The binder, an antibody Fv, covered a mostly helical face of a DUF1871 domain-containing protein from Botrimarina mediterranea, together with the N-terminal stretch beside it. This surface mixed acidic and basic side chains with exposed aliphatic and aromatic ones. All structures and binding effects described here were computed, not measured.

Target sequence: MRRVTGPQIEMVRPVLNKWDPIGVSQYVADEYDAYIADVVSLLLDGRSRDEIAAYLYRLGTEQIGLSGDQDRCLAAADKLLALDLPTEEY

Starting design: VH: QVQLQESGGGLVNLGGSMTLSCVASGFNIDTYEMSWVRQTPEKTLELVAAIAPFVDLPYYPDTLKGRVTISRDNAKKTLYLQMSSLNFEDTALYYCARSEFLSHAMDYWGQGTTVTVSS VL: DIELTQSPPSLPVSLGDQVSISCRSSQSDKYSIYEKFIHWYLQKPGQSPKLVIYKVSNLASGVPDRFSGSGSGTDFTLKISRVAAEDLGLYFCSQSLYQPKTFGSGTKLEIK

This is the structural model for those sequences.
Amino acid sequence: MRRVTGPQIEMVRPVLNKWDPIGVSQYVADEYDAYIADVVSLLLDGRSRDEIAAYLYRLGTEQIGLSGDQDRCLAAADKLLALDLPTEEY
Amino acid sequence: QVQLQESGGGLVNLGGSMTLSCVASGFNIDTYEMSWVRQTPEKTLELVAAIAPFVDLPYYPDTLKGRVTISRDNAKKTLYLQMSSLNFEDTALYYCARSEFLSHAMDYWGQGTTVTVSS
Amino acid sequence: DIELTQSPPSLPVSLGDQVSISCRSSQSDKYSIYEKFIHWYLQKPGQSPKLVIYKVSNLASGVPDRFSGSGSGTDFTLKISRVAAEDLGLYFCSQSLYQPKTFGSGTKLEIK
């Protein structure tokens, strides 16, 4: 697992806030900050669209207790994979 | 009720290897970040390894990389730590801990298992 | 690694005292995410650490309201308004966002 940098975290944060299965992002912008580092690590490790979507799906259903929304998770994974993460120093 | 119980500690020789186990009950270890944290004789707490929820994505501190492996067996609800090339600085009380999703804090710790490295 | 330095390392008290324990980080998170993942643990003698405060200021379940947490940037504080016997032990701050997760140097709260 590679060391995650601040610029990488800041690029991922808006995508996770828009994914927002709880619906609180406009009031609490940092709701998903706890797991930004995991998402950055998945992207840097070259994980597939389906693997990233499964991570988000299980996060929503198993940690948050929601019914799940596979299409939302796949859409978020597509946006995450489209990011050009900076490879600069930490 | 969440419980974590470490085992596998004891006296090990300098340069040797160890495998520690942590049996979890009351939750699914696949769904939480799980960590090994050690407490030195000076009472300093240090992360030894972590593994992400849902995926086999381990983390190792740079000072331990190459001689430590974290893994889990979800069917047995057991977290493992393997360490090799043990030195005197590895003498510590080893805890497994669970990180809670919303708080991102280690909300449950086991009782610990002691590893003593001797010559 | 983010280094967390606690002050004081030892804090002798009388029961009923008001006390503060300080935690200072080696660098601030310029995106503000780091400061929201500061936690406090208490390790009572012979026990494993237990979560007291998470995300700077939130009390963990079962923690009495005489405990409070505050801070921002690089400086964080745990306060106990009236120290009780069950509050004695070793306190650690921790940060949980950047790997490796790190723990403070520790503060021993003990009877004078």

Binder residues are marked HC (heavy chain) or LC (light chain) and numbered sequentially along each chain; unmarked residues belong to the target. At the start, HC F54 lay against Y55, R58, L59, E62 and Q63, with HC F101 nearby and HC D30 paired with R58. The light chain covered residues from G6 to R13, as well as D30, D33 and A34.

In step 1, HC P58K improved the predicted affinity and was kept. Both proline and lysine at this CDR-H2 position only grazed M1. Nearby, HC L57 gained contact with D38 and HC Y59 formed hydrogen bonds to D38 and S41, while LC D1 lost its salt bridge to R3. The benefit may therefore have come indirectly, from the way the loop settled.

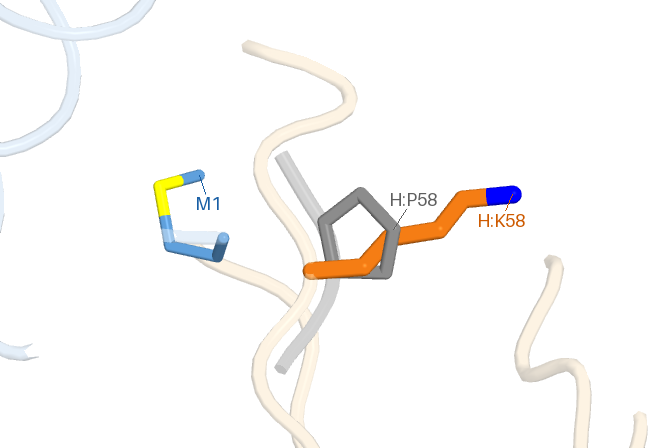
HC P58K near target M1, with the old side chain in gray, the new one in orange and the target in blue. The close-ups each come from a single predicted structure, whose polar contacts are dashed; the text counts only contacts that most of the models share.

With HC Y59F in step 2, the predicted affinity rose, and the swap was carried forward. The ring still rested on M1 and S41 but no longer hydrogen-bonded to D38 and S41. Among other shifts, HC L57 moved from D38 to D45, and HC D62 and LC D1 paired with R3. The hydroxyl's bonds may not have repaid the cost of removing it from water.

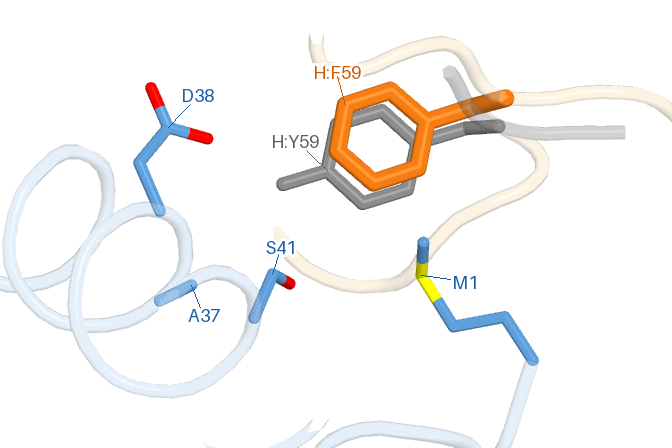
HC Y59F with target M1, A37, D38 and S41.

Step 3 concerned HC L57M: modelled binding held, and leucine stayed. Methionine kept the contacts with M1, S41 and L42 and lost the one with D45. Another nonpolar side chain of similar size apparently served this patch about equally well.

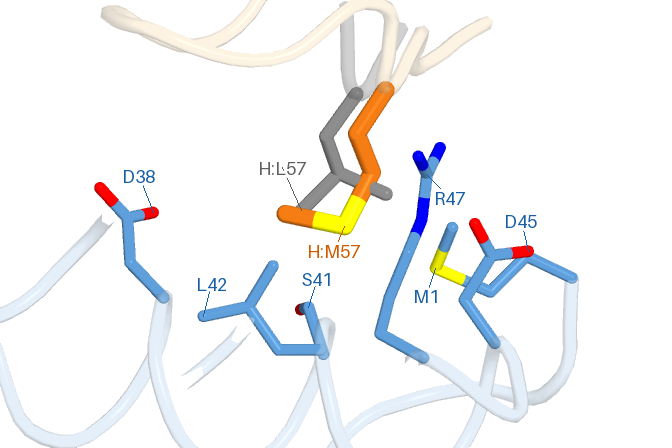
HC L57M with target M1, S41, L42 and D45.

Predicted binding under LC Y98N, in step 4, was impaired, so the swap was dropped. The CDR-L3 tyrosine had lain against V4 and T5, whereas asparagine made a hydrogen bond to the V4 backbone. Neighbouring LC L97 also lost contact with I9. The new bond seemed a poor substitute for the ring's broad surface.

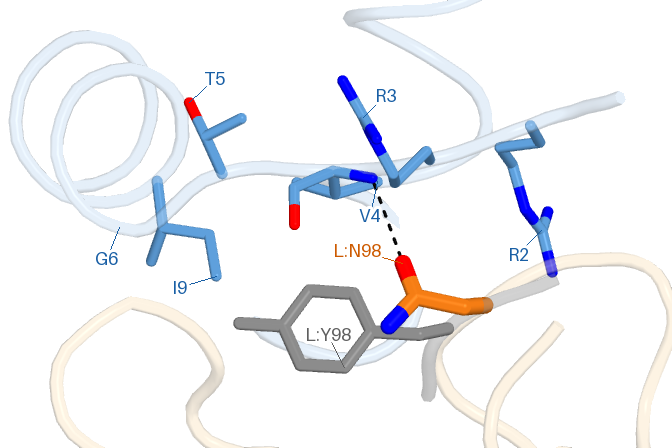
LC Y98N with target R3, V4, T5 and I9.

For HC F101I in step 5, computed binding deteriorated relative to the best design so far, and phenylalanine was retained. Isoleucine still touched Y35, L59 and Q63 from CDR-H3 but did not reach I64. The shorter, branched side chain probably fitted this site less well.

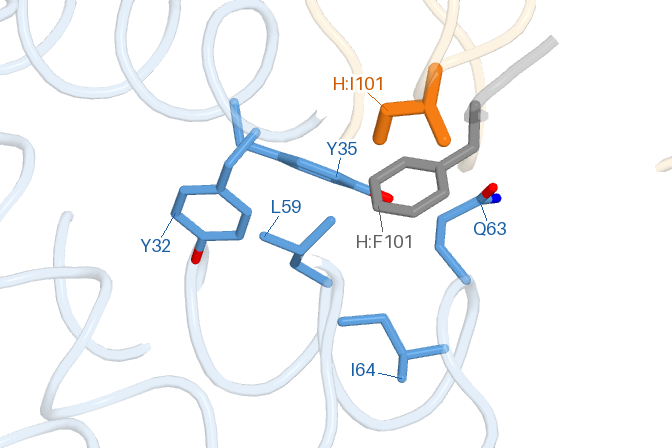
HC F101I with target Y35, L59, Q63 and I64.

In step 6, LC P100V compromised the predicted affinity and was not kept. Proline had only brushed R3, and valine made no lasting contact. The binder shifted on the target, however, losing the HC D62 salt bridge to R3 and the LC F37 contact with D33 while gaining contacts elsewhere. Proline may have mattered by holding CDR-L3 in shape.

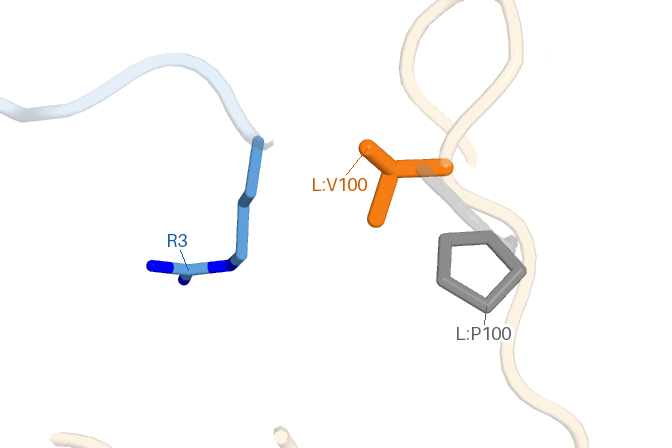
LC P100V with target R3.

With LC Y98D in step 7, the expected affinity fell sharply, and tyrosine stayed. Aspartate formed a salt bridge with R3 and a hydrogen bond to the V4 backbone, but HC D62 and LC D1 lost their own bridges to R3. The swap seemingly gave up the ring's packing on V4 and T5 only to compete for an arginine that already had partners.

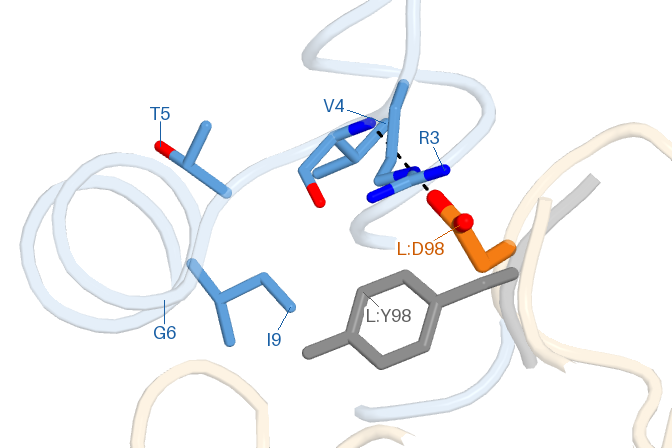
LC Y98D with target R3, V4, T5 and I9.

Step 8 concerned HC F59G: predicted binding worsened greatly, and the swap was discarded. Glycine removed the ring that had covered M1 and S41, and the complex could no longer be modelled reliably. Lost packing and a looser backbone were plausible causes, though there were no trustworthy new contacts to examine.

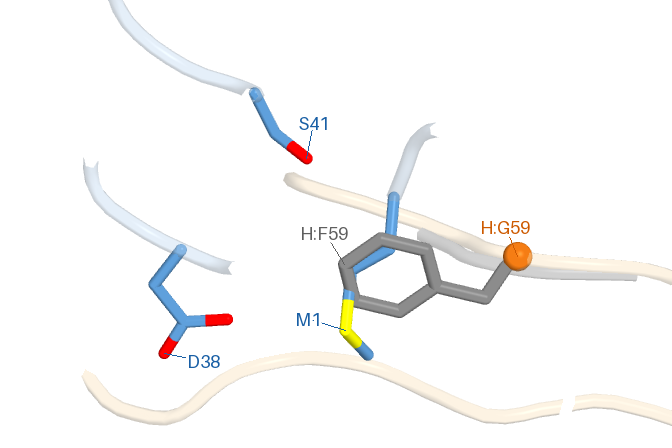
HC F59G with target M1, D38 and S41.

Modelled binding under HC F59N, in step 9, was severely impaired, and phenylalanine again remained. Asparagine scarcely reached M1 and left S41 uncovered, and LC D1 lost its bridge to R3. Together with the glycine result, this suggested that the position needed a large ring.

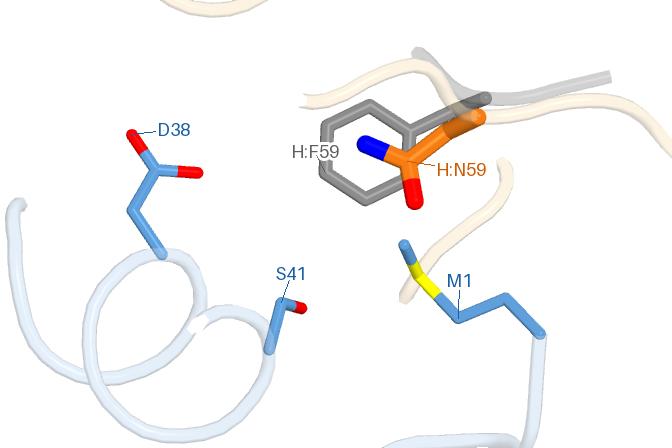
HC F59N with target M1, D38 and S41.

For LC Y98R in step 10, predicted binding deteriorated markedly against the best design so far, which was left unchanged. No dependable placement of the binder emerged, so the arginine's contacts were unknown. Neutral, acidic and basic replacements had now all fared worse, pointing to the tyrosine's fit against V4 and T5 as the likely requirement.

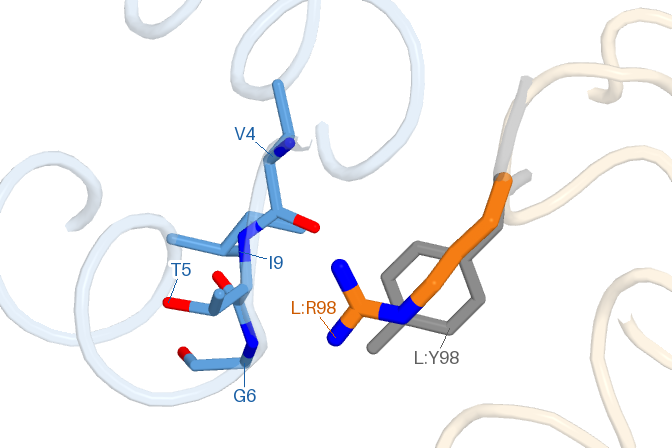
LC Y98R, laid onto the earlier design's pose, with target V4, T5, G6 and I9.

In step 11, HC K58V lowered the predicted affinity and was set aside. Valine, like lysine, had only marginal contact with M1, so the contacts did not explain the result. It did suggest that the earlier gain here involved more than removing proline.

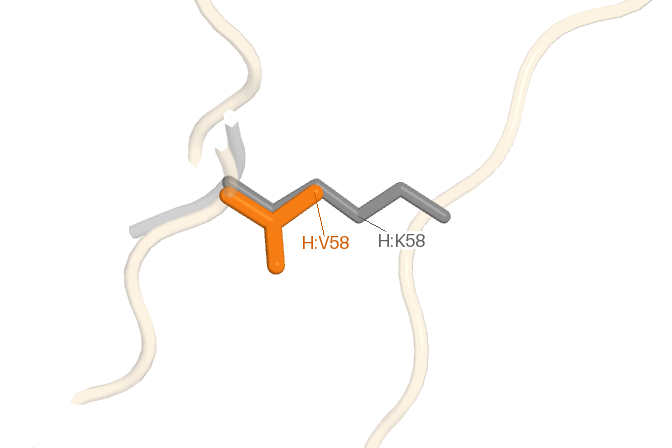
HC K58V, with no target residue close enough to be drawn.

With HC A52M in step 12, the computed affinity rose, and the swap joined the best design so far. Alanine had hardly reached D38, whereas methionine extended from CDR-H2 to lie against D38, L42 and Y55. HC H104 exchanged packing on A34 for a hydrogen bond to its backbone, and LC F37 lost contact with D33. The long, flexible side chain probably filled space that alanine had left empty.

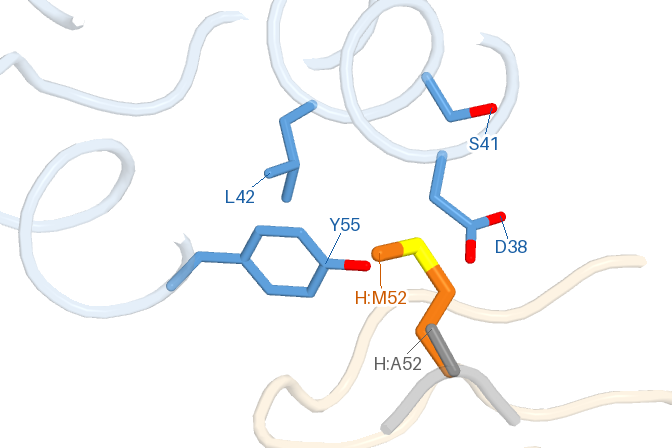
HC A52M with target D38, S41, L42 and Y55.

Step 13 concerned LC Y34F: predicted binding held about level, and the swap was not adopted. Neither ring made steady contact with the target from this CDR-L1 position, which was consistent with the hydroxyl being dispensable.

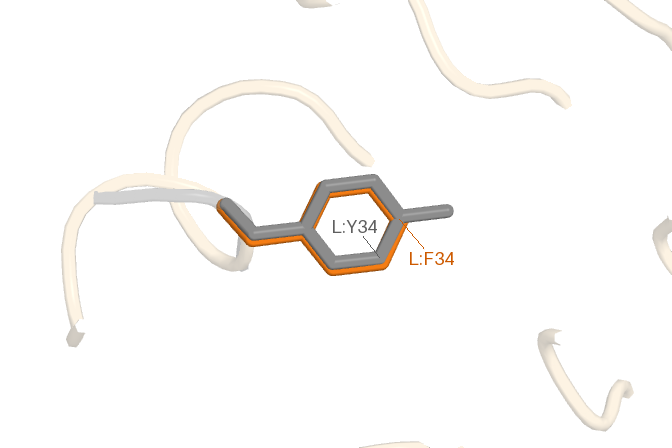
LC Y34F, with no target residue close enough to be drawn.

Expected binding under HC L57R, in step 14, was strongly impaired, and leucine was retained. Arginine formed a salt bridge with D45 but gave up M1 and L42, and HC F59 came away from S41. The tolerated methionine had kept both M1 and L42, so nonpolar coverage appeared to be worth more here than a charge pair.

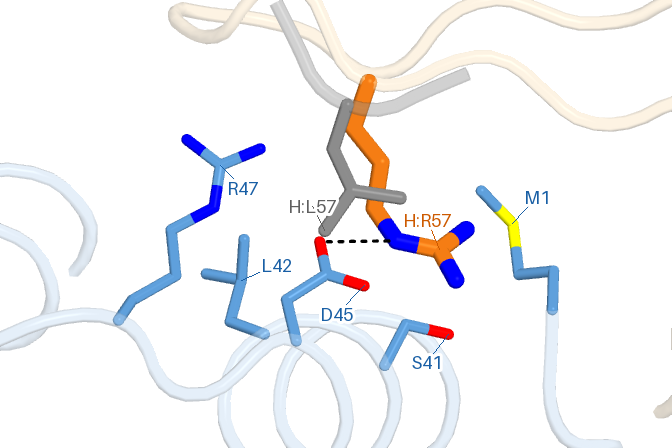
HC L57R with target M1, S41, L42, D45 and R47.

For HC F54Y in step 15, modelled binding deteriorated relative to the best design so far, and the swap was dropped. Tyrosine preserved the contacts with Y55, R58, L59, E62 and Q63 and added a hydrogen bond to Q63. The contacts alone did not account for the loss, although partly burying a hydroxyl may have cost more than its bond returned.

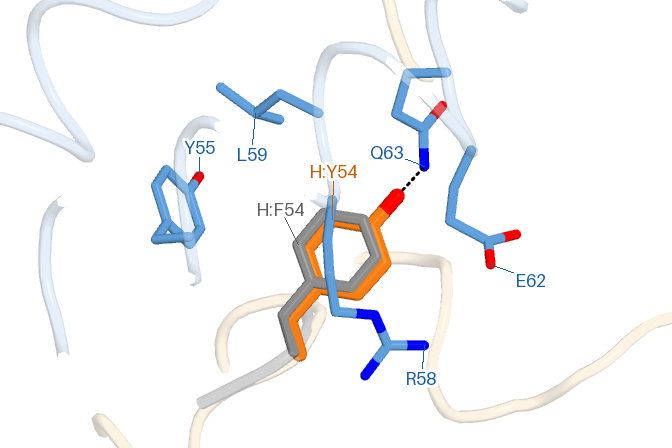
HC F54Y with target Y55, R58, L59, E62 and Q63.

In step 16, HC L102K improved the predicted affinity and was kept. Leucine had only skimmed A34 and Y35, whereas lysine reached from CDR-H3 to E31, forming a salt bridge with its side chain and a hydrogen bond to its backbone. LC F37 regained D33, and LC K36 lost its packing against D30. The new charge probably helped because it found an acidic partner while sacrificing little packing of its own.

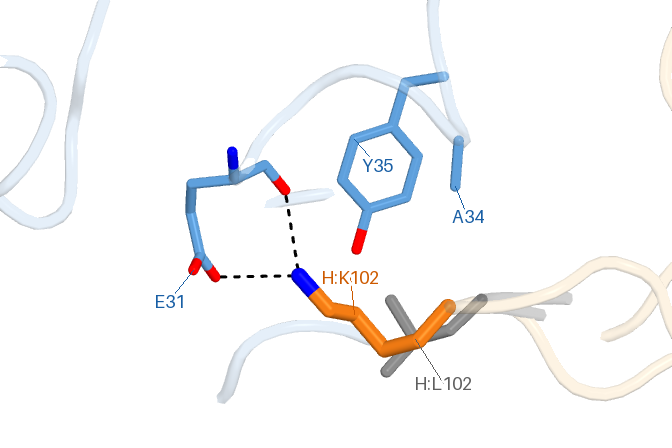
HC L102K with target E31, A34 and Y35.

With HC F101N in step 17, the predicted affinity stayed about where it was, and phenylalanine was left in place. By then the ring lay against only Y35 and Q63. Asparagine lost Y35 but kept Q63 and hydrogen-bonded to it, which may have offset the loss in a way that isoleucine's side chain could not. The two swaps were made in different designs, however, and were not directly comparable.

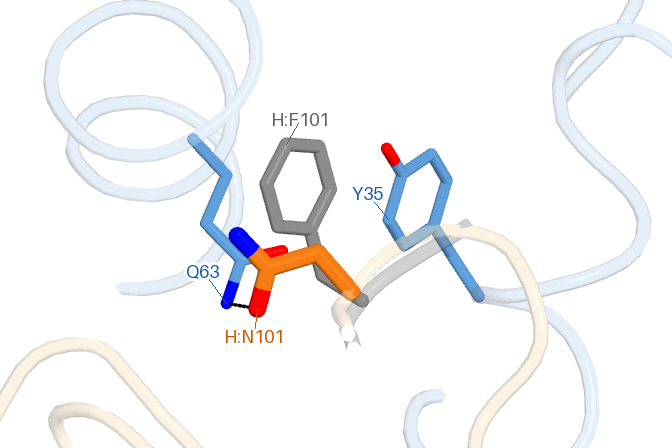
HC F101N with target Y35 and Q63.

The best design overall carried HC A52M+P58K+Y59F+L102K and an unchanged light chain. It was predicted to bind far better than the starting design, and its interface was modelled with confidence.

Final design: VH: QVQLQESGGGLVNLGGSMTLSCVASGFNIDTYEMSWVRQTPEKTLELVAAIMPFVDLKFYPDTLKGRVTISRDNAKKTLYLQMSSLNFEDTALYYCARSEFKSHAMDYWGQGTTVTVSS VL: DIELTQSPPSLPVSLGDQVSISCRSSQSDKYSIYEKFIHWYLQKPGQSPKLVIYKVSNLASGVPDRFSGSGSGTDFTLKISRVAAEDLGLYFCSQSLYQPKTFGSGTKLEIK

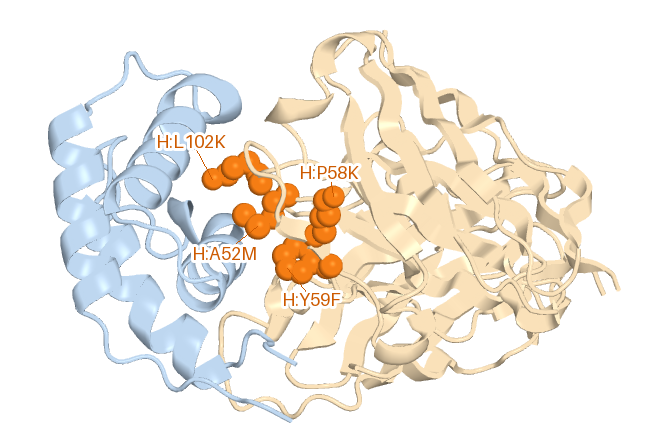
The whole final complex, with the target in pale blue, the binder in pale orange and the side chains that differ from the start as orange spheres.

Taken together, the predictions favored a nonpolar CDR-H2 face against the target's helices: methionine at HC 52 reaching L42 and Y55, phenylalanine at HC 54 and HC 59, and leucine or methionine at HC 57. They favored lysine at HC 102, where it paired with E31, and at HC 58, for reasons the contacts left unclear. HC 101 did well with phenylalanine or, in the final design, an asparagine bonded to Q63, whereas isoleucine had fared worse. On the light chain, they favored tyrosine at LC 98 against V4, T5 and I9, and proline at LC 100.

The changes to avoid, by the same predictions, were hydroxyls on the rings at HC 54 and HC 59, small residues at HC 59, arginine at HC 57, and small polar or charged replacements for LC Y98. A new hydrogen bond or salt bridge did not improve computed binding where the swapped residue gave up established packing to make it. New contacts paid off most clearly at HC 52 and HC 102, where the original side chain had been close to the target but barely engaged.